# Changing a nanobody against an RloB family protein

The target is an RloB family protein from Sutterella wadsworthensis.

Target sequence: MSQIFLDKLFIPLFFIEEVFVASKKTDTLRMKRYGNRSMSGRFYKTRFFIVAEGSQTERDYLTILRCLFNIVITMPPADTHSAPNHLLKKAKDLYKYNEIGRSDEFWIILDKDDWEVSKINELQHWISSIGMMRRSGVVLSNPKFEYWLLLHFEEGYGVVTAKECDNRLKRWLKDYSKNLRQKDFTEDLIIAAIERSKNRAKHIKDLSSDDACTNMHELVEHIIAVSKTAPKKS

Starting nanobody, numbered sequentially: EVQLVESGGGLVQAGGSLRLSCAASGSDYWAYDMRWYRQAPGKQRELVASIAFLGLKYYVDSVKGRFTISRDNAENTLYLQMNSLKPEDTAVYYCWDRNGSDVLEDYWGQGTQVTVSS

Backbone model:
């Protein structure tokens, strides 16, 4: 049996990635056995370990990024109905039960309007303590993740509430709450969102601000950069 | 090549104060987290303090209440105010930002030496 990996090297990784999303420890153990450290020797493909609040919209978008940029994303299972305050526990478990390598990244994504400041501080404290430096971070979206989506299509001025954000996003994506479509998110739109997100951040001073903003560009820039350092090319 | 230039170190008596500065070349530093690390002789480089998106701050336990991180986005400058200094704070101090010249690699400047005499 030819398990030719030349032109299909990334197909097994896509299947493994989806299995990781749908399964917890078993997929992790299989990944350890076949994956990043024993098979390729010198070239380890970066894995993005991402813990999010778990909305379908967040997962759809991350799937679009995975497919568009051909990267590996691992998330906890979506079937968890735990309260929002369990996000740190999910992150700690994911970190503990995976052998995070030097090329891997670990990110937490959350909506600002769902959390007390003290809980956000706990997440930042923990992510800073695990020693991954630039390869880890916390993404906050104010009021919510959909503000990042809005920035793909417009500058996003004048958004204060989650409801305003949703209403404006629907002008561009009529049925986004049912699903996101990959065709609606081009690389050019993603680059525009990065720039708009940075411009918004210029004027935001702290967590007490009501002005809409996000640092999702920090994660997305890393995803893009990793996509350009494919193992078969310098 | 993006550069982070640390300054403000020196020799100080225990109980004294120093203010470190880090001048960052380039743009968009307000959009990323920035950090201070330190490395004492024979030890691993350790995080001291960070200031993240929306001004979220972190301090290692050994410096809480004594050190204050801040930044001036208009001047692209990161600060570390160090009060009540102890001999254990003796180290080379480095600033760091996420948005270096290579998104996938950390850049380190030469650092600034802080020496606290007992």
């Amino acid at each position: 049996m030819s398990q030719i990996f030349l032109d299909k090297l990334f197909i097994p990784l896509f299947f493994i990635e989806e299995v990781f999303v749908a399964s917890k420890k078993t997929d992790t153990l299989r990944m350890k056995r076949y994956g990043n450290r024993s098979m390729s020797g010198r070239f380890y493909k970066t894995r993005f370990f991402i813990v999010a609040e778990g909305s379908q919209t967040e997962r759809d978008y991350l799937t679009i990024l995975r497919c568009l940029f051909n990267i590996v994303i691992t998330m906890p299972p979506a079937d968890t109905h735990s309260a929002p305050n369990h996000l740190l526990k999910k992150a700690k478990d994911l970190y503990k039960y995976n052998e995070i390598g030097r090329s891997d990244e670990f990110w937490i994504i959350l909506d600002k309007d769902d959390w007390e400041v003290s809980k956000i501080n706990e997440l930042q404290h923990w992510i800073s303590s695990i020693g991954m430096m630039r390869r880890s971070g916390v993404v906050l979206s104010n009021p919510k993740f959909e503000y990042w989506l809005l920035l793909h299509f417009e500058e996003g001025y004048g958004v204060v509430t989650a409801k305003e954000c949703d209403n404006r996003l629907k002008r561009w994506l009529k049925d986004y709450s049912k699903n996101l479509r990959q065709k609606d998110f081009t690389e050019d739109l993603i680059i525009a969102a990065i720039e708009r997100s940075k411009n918004r951040a210029k004027h935001i001073k702290d967590l007490s601000s009501d002005d809409a903003c996000t640092n999702m560009h920090e994660l997305v820039e890393h995803i893009i950069a990793v996509s350009k350092t494919a193992p078969k090319k310098s | 090549e993006v550069q982070l230039v640390e300054s403000g170190g020196g020799l100080v008596q225990a109980g004294g104060s120093l203010r470190l500065s880090c001048a960052a070349s380039g743009s968009d530093y307000w959009a990323y987290d920035m950090r201070w690390y330190r490395q004492a002789p024979g030890k691993q480089r350790e995080l001291v303090a960070s200031i993240a998106f929306l001004g979220l701050k972190y301090y290692v336990d050994s410096v809480k209440g004594r050190f204050t991180i801040s930044r001036d986005n208009a001047e692209n400058t990161l600060y570390l105010q160090m009060n009540s200094l102890k001999p254990e704070d003796t180290a080379v101090y480095y600033c760091w930002d996420r948005n270096g010249s290579d998104v996938l690699e950390d850049y380190w400047g030469q650092g600034t030496q802080v020496t606290v005499s007992s």

Nothing here is measured in a lab: every structure and every verdict on a change is a computer prediction.

## Step 1: Leu54 to Ile, Leu104 to Val

How do beta-branched side chains fare in the binder's CDR2 and CDR3?

Result: The modelled interaction gets weaker than in the parent, the best design so far. Ile54 keeps target Leu207 and gains Leu140, but loses Ile204, Asp206 and Cys213. Val104 leaves target Ala225, Val226 and Thr229. Reduced hydrophobic contact is a plausible cause.

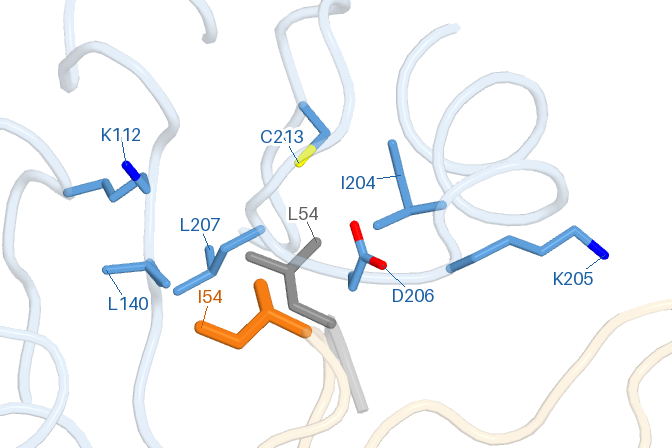
Leu54 to Ile near target Leu140 and Leu207, with the old side chain gray, the new one orange and target residues blue. Dashes in these pictures mark polar contacts in a single prediction; the description keeps to bonds found in a majority of the models.

## Step 2: Arg35 to Asn, Phe53 to Ile, Val103 to Ser

What happens with a smaller residue in each CDR?

Result: The design underperforms badly in silico. In the parent, Arg35 hydrogen-bonds to the backbone of target Met133, and Phe53 rests against Cys213, Thr214 and Asn215. The variant has no reliable placement, so contacts cannot identify the cause.

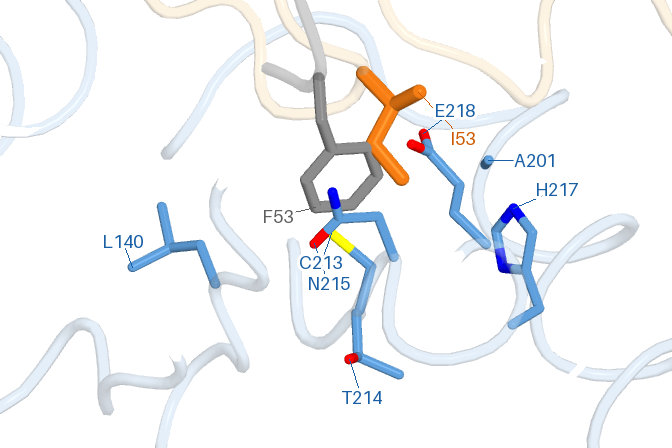
Phe53 to Ile near target Cys213, Thr214 and Asn215.

## Step 3: Tyr32 to Thr, Phe53 to Thr

What if threonines replace aromatic rings in CDR1 and CDR2?

Result: The modelled interaction gets stronger, and this design becomes the parent. Thr32 gives up the tyrosine's hydrogen bonds to target Lys198 and Glu221. Thr53 stays against target Asn215 and hydrogen-bonds to Glu218. A small hydroxyl side chain may suit that acidic spot, though neither change is tested alone.

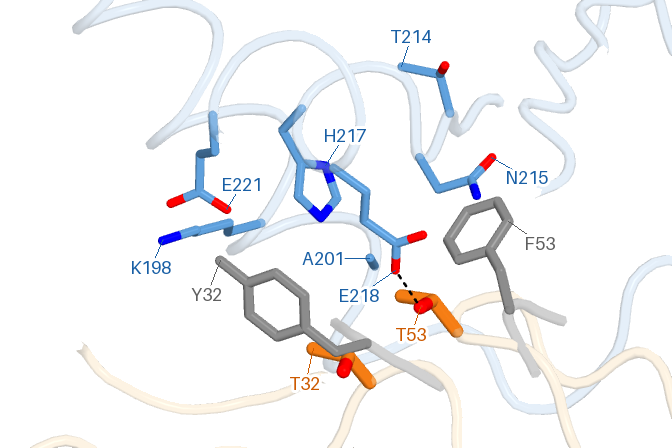
Tyr32 to Thr and Phe53 to Thr near target Asn215, Glu218 and Glu221.

## Step 4: Asn99 to Asp

Does a negative charge in CDR3 matter?

Result: It outperforms the parent in silico and is carried forward. Asn99 had no lasting contact, whereas Asp99 forms a salt bridge with target Arg134 and a hydrogen bond with His222. These apparently outweigh the like charge of target Glu218 nearby.

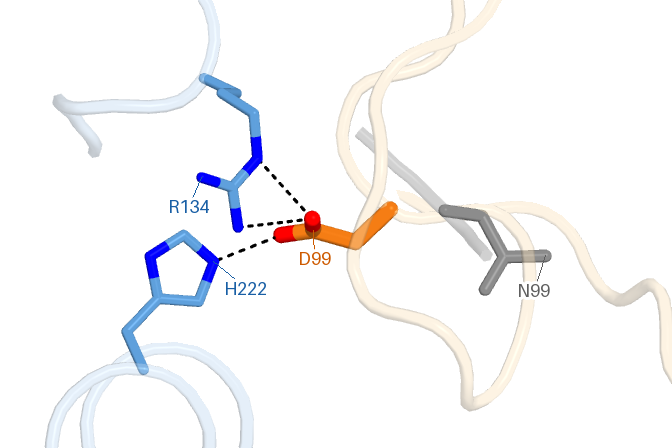
Asn99 to Asp beside target Arg134 and His222.

## Step 5: Ser50 to Pro

What does a rigid proline do in CDR2?

Result: The modelled interaction is essentially unchanged, so the parent stays. Pro50 reaches target Ser128, which the serine did not steadily touch, but binder Tyr58 loses its hydrogen bond to target His125. The two may cancel.

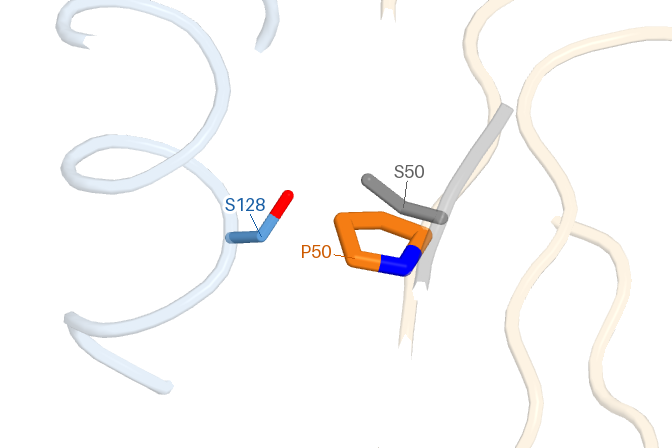
Ser50 to Pro beside target Ser128.

## Step 6: Ser50 to Pro, Ala52 to Ser, Gly55 to Phe

How does that proline fare with two more CDR2 changes?

Result: The trio outperforms in silico and becomes the parent. Phe55 lies against target Ile204, Lys205 and Asp206, a loop that glycine only grazed. Pro50 meets target Gln124 and Ser128, while Ser52, like the alanine, hardly reaches Gln124. Binder Arg35 now hydrogen-bonds to the backbone of target Ser128. Proline alone was neutral, so the ring's added surface is an appealing explanation, but it is not isolated.

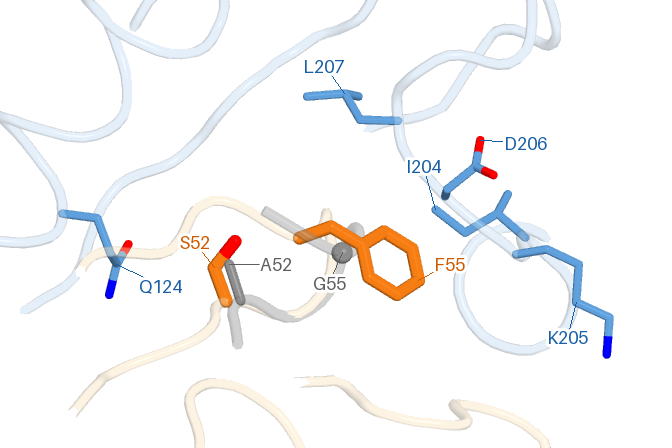
Gly55 to Phe and Ala52 to Ser near target Gln124, Ile204, Lys205 and Asp206.

## Step 7: Phe55 to Thr, Leu56 to Tyr, Asp99 to Lys

What follows from moving the CDR2 ring along and reversing a CDR3 charge?

Result: The modelled interaction gets much weaker. Thr55 only brushes the target loop, and Tyr56 trades target Gln124 and Val138 for Leu207. Asp99 no longer has a steady partner in this parent, and Lys99 finds none, so the contacts say little about charge.

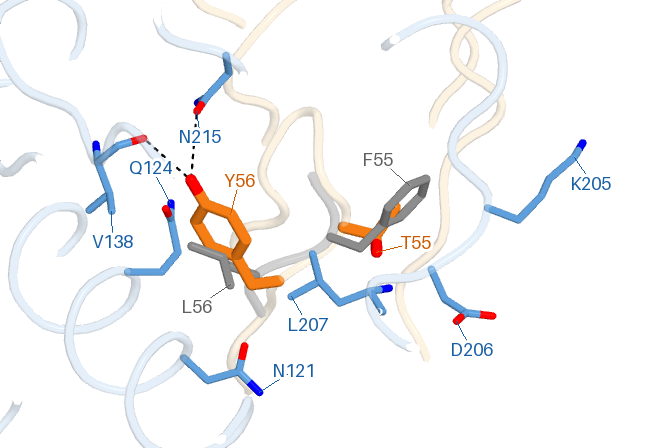
Phe55 to Thr and Leu56 to Tyr near target Gln124, Val138, Lys205 and Leu207.

## Step 8: Leu56 to Met

How does a more flexible hydrophobic side chain compare here?

Result: The two perform about equally in silico, and leucine stays. Met56 keeps target Ile120, Gln124, Val138 and Leu140 and adds Leu207. This largely nonpolar patch seems to accept either side chain.

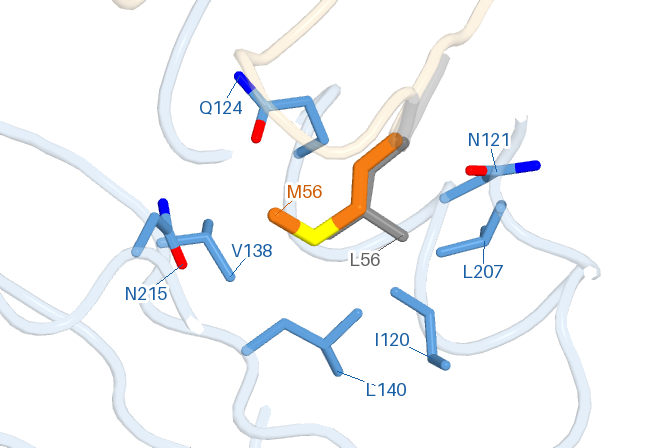
Leu56 to Met among target Ile120, Val138, Leu140 and Leu207.

## Step 9: Leu54 to Ile, Phe55 to Gln, Val103 to Gly

What comes of changing two CDR2 neighbors and removing a CDR3 side chain?

Result: This combination underperforms in silico. Ile54 loses target Thr214. Gln55 hydrogen-bonds to the backbone of target Ile204 but loses Asp206, and Gly103 gives up the valine's packing against target Glu221 and His222. The new bond probably cannot repay the lost surface.

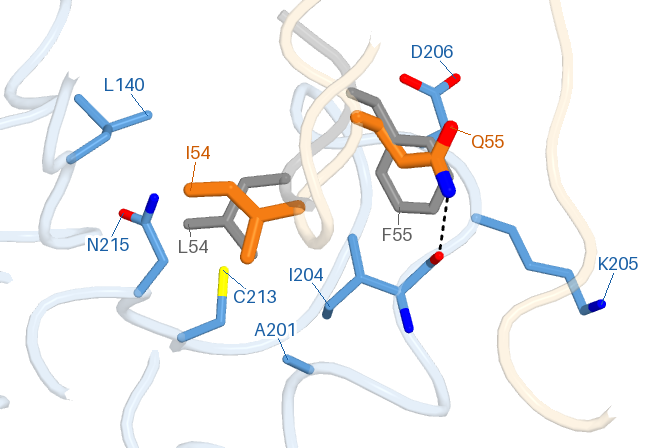
Leu54 to Ile and Phe55 to Gln near target Leu140, Ile204 and Cys213.

## Step 10: Pro50 to Arg, Leu56 to Phe, Asp106 to Asn

What about two larger CDR2 residues and one less CDR3 acid?

Result: The modelled interaction becomes far weaker. The binder shifts, with Arg50 hydrogen-bonding to target Ser128 and Ser136 while binder Arg35 loses Ser128. Phe56 keeps the leucine's partners, but Asn106 loses target Arg134. The long Arg50 may displace the binder, though any of the three could contribute.

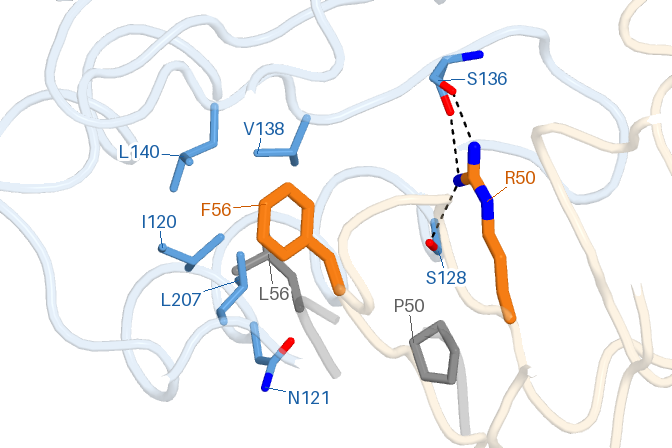
Pro50 to Arg and Leu56 to Phe near target Ile120, Ser128 and Ser136.

## Step 11: Pro50 to Thr

What does threonine do in the proline's place?

Result: The design falls far below the parent in silico. Thr50 scarcely reaches target Gln124 and Ser128. Binder Arg35 loses target Ser128, and binder Tyr37 loses target Met133. Serine matched proline in an earlier parent, so the problem may be threonine's branching, or a dependence on proline that arose with the other CDR2 changes.

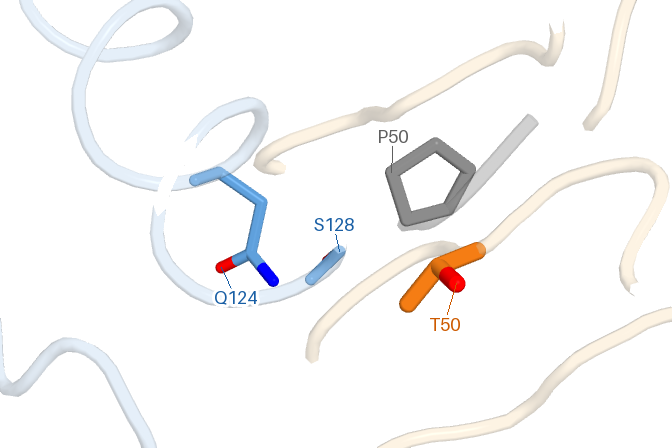
Pro50 to Thr beside target Gln124 and Ser128.

## Step 12: Tyr29 to Ser, Arg35 to Pro

How does CDR1 respond to serine and proline?

Result: A much weaker modelled interaction follows. Ser29 merely skims target Lys198, where the tyrosine had no steady contact. Pro35 cannot donate the arginine's hydrogen bond to target Ser128, and the binder shifts. Proline may also distort the local backbone.

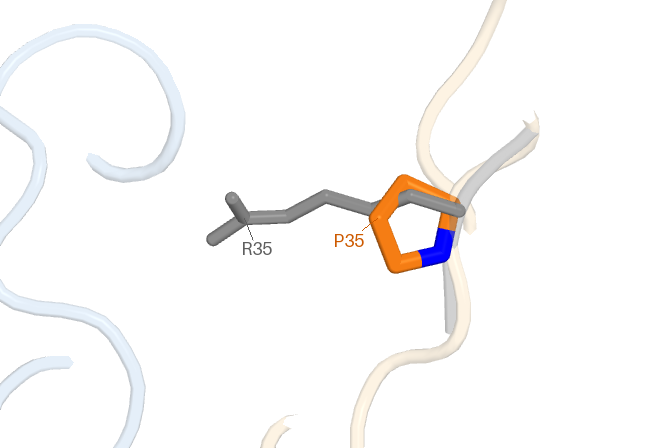
Arg35 to Pro, with the old binder laid onto the new pose and no target residue close enough to draw.

## Step 13: Thr32 to Arg, Arg35 to Lys, Phe55 to Thr

What if CDR1 gains a charge and swaps another while CDR2 loses a ring?

Result: The variant underperforms by a wide margin in silico. All three contacts fade: position 32 with target Glu218, position 35 with Ser128, and position 55 with the Ile204 loop. Lysine keeps the arginine's charge but not its hydrogen bond, suggesting that reach and geometry matter.

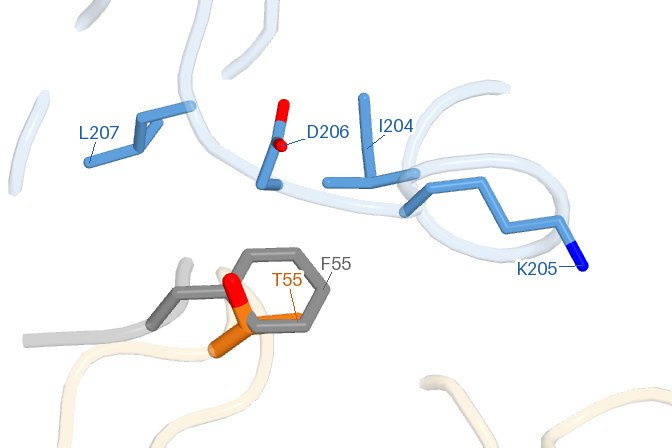
Phe55 to Thr beside target Ile204, Lys205, Asp206 and Leu207.

## Step 14: Arg35 to Leu, Asp99 to Gln

What happens when CDR1 and CDR3 each give up a charge?

Result: The modelled interaction weakens sharply. Leu35 loses target Ser128, Gln99 has no steady partner, and the binder moves. Every design replacing Arg35 has fared much worse, which suggests an anchoring role, although each carried other changes.

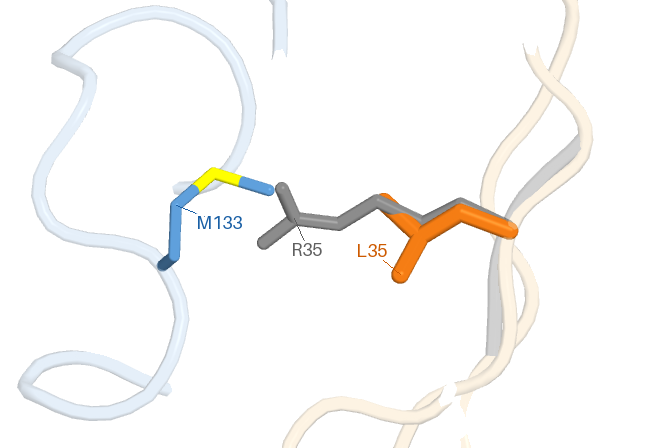
Arg35 to Leu near target Met133, with the old binder laid onto the new pose.

## Step 15: Tyr58 to Trp, Leu104 to Met, Asp106 to Ser

How does a larger CDR2 ring fare alongside two CDR3 changes?

Result: The design is roughly level in silico, and the parent stays. Trp58 keeps target Glu122 and His125, adding Asn121 and a hydrogen bond to His125. Met104 keeps target Ala225 and makes a backbone hydrogen bond to Arg134, which Ser106 largely releases. Gains and losses may balance.

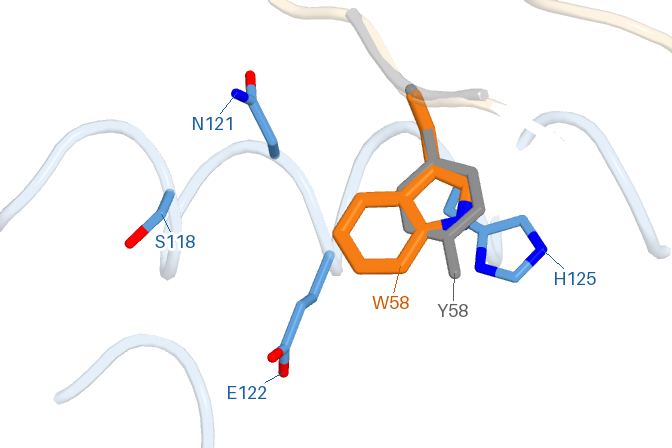
Tyr58 to Trp beside target Asn121, Glu122 and His125.

## Step 16: Thr32 to Asp, Thr53 to Arg

What if the two threonines take opposite charges?

Result: The modelled interaction gets weaker. Asp32 hydrogen-bonds to target His217 but sits near Glu218 and Glu221, which probably repel it. Arg53 rests against target Ala201 and gives up the threonine's hydrogen bond to Glu218.

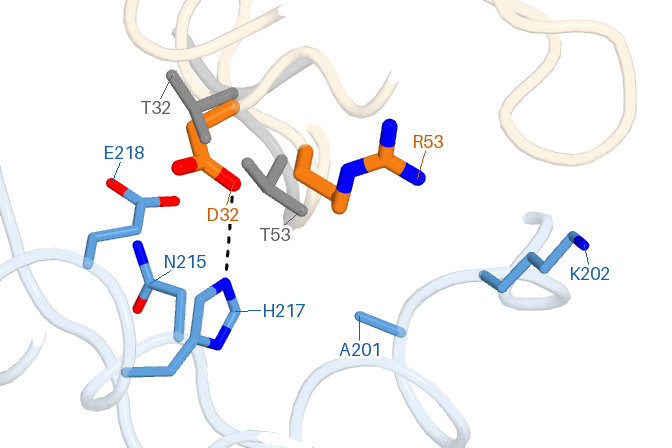
Thr32 to Asp and Thr53 to Arg near target Ala201, His217 and Glu218.

## Step 17: Tyr29 to Arg, Leu56 to Phe, Leu104 to Phe

What do a CDR1 arginine and phenylalanines in CDR2 and CDR3 bring?

Result: The design underperforms heavily in silico. In the parent, Leu56 covers the patch around target Val138 and Leu104 meets target Ala225. The rings might crowd these sites, but no dependable pose emerges to show it.

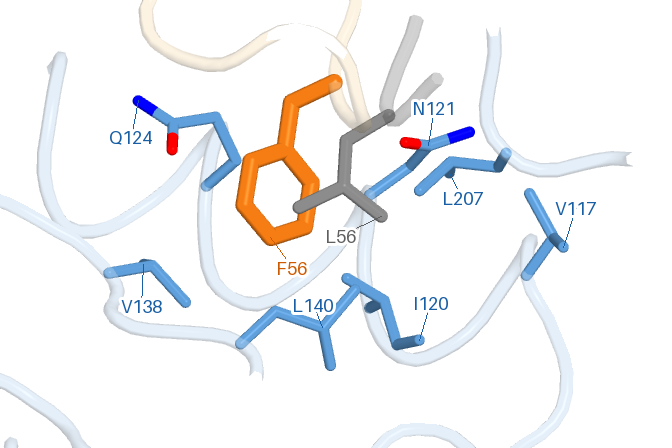
Leu56 to Phe near target Ile120, Val138 and Leu140.

## What this target wants from a binder

The best design comes from step 6 and far outperforms the start in silico. It carries Thr32, Pro50, Ser52, Thr53, Phe55 and Asp99.

Final sequence: EVQLVESGGGLVQAGGSLRLSCAASGSDYWATDMRWYRQAPGKQRELVAPISTLFLKYYVDSVKGRFTISRDNAENTLYLQMNSLKPEDTAVYYCWDRDGSDVLEDYWGQGTQVTVSS

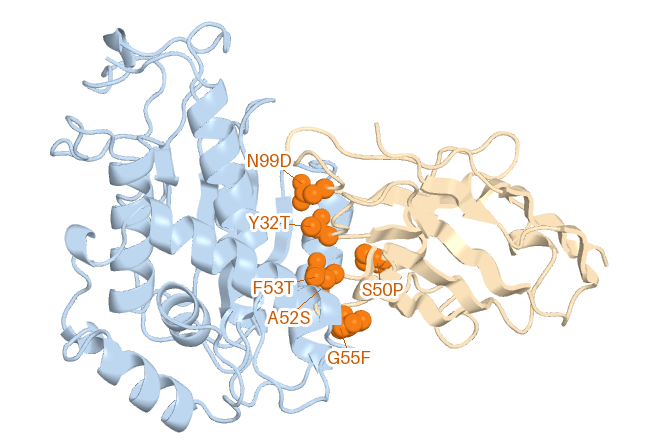
The final complex, with the target pale blue, the binder pale orange and the changed side chains as orange spheres.

The predictions favor a hydrophobic run in CDR2: Leu54 against target Leu140 and Cys213, Phe55 on the Ile204 loop, and leucine or methionine at 56 against Ile120 and Val138. They favor Pro50 and Arg35 at target Ser128, and small, neutral threonines at 32 and 53 beside target Glu218. In CDR3, Asp99 helps when introduced, though its contacts do not persist.

Untested residues also carry the modelled interface. Binder Arg98 forms a salt bridge with target Glu218, Trp30 meets target Lys198 and Lys202, and Tyr37, Trp96 and Trp108 gather around target Met133.

The clearest change to avoid is Pro50 to Thr. Less certainly, because they came in combinations, the predictions disfavor replacing Arg35 or Phe55, isoleucine at 54, aromatic rings at 56, and charges at 32 and 53.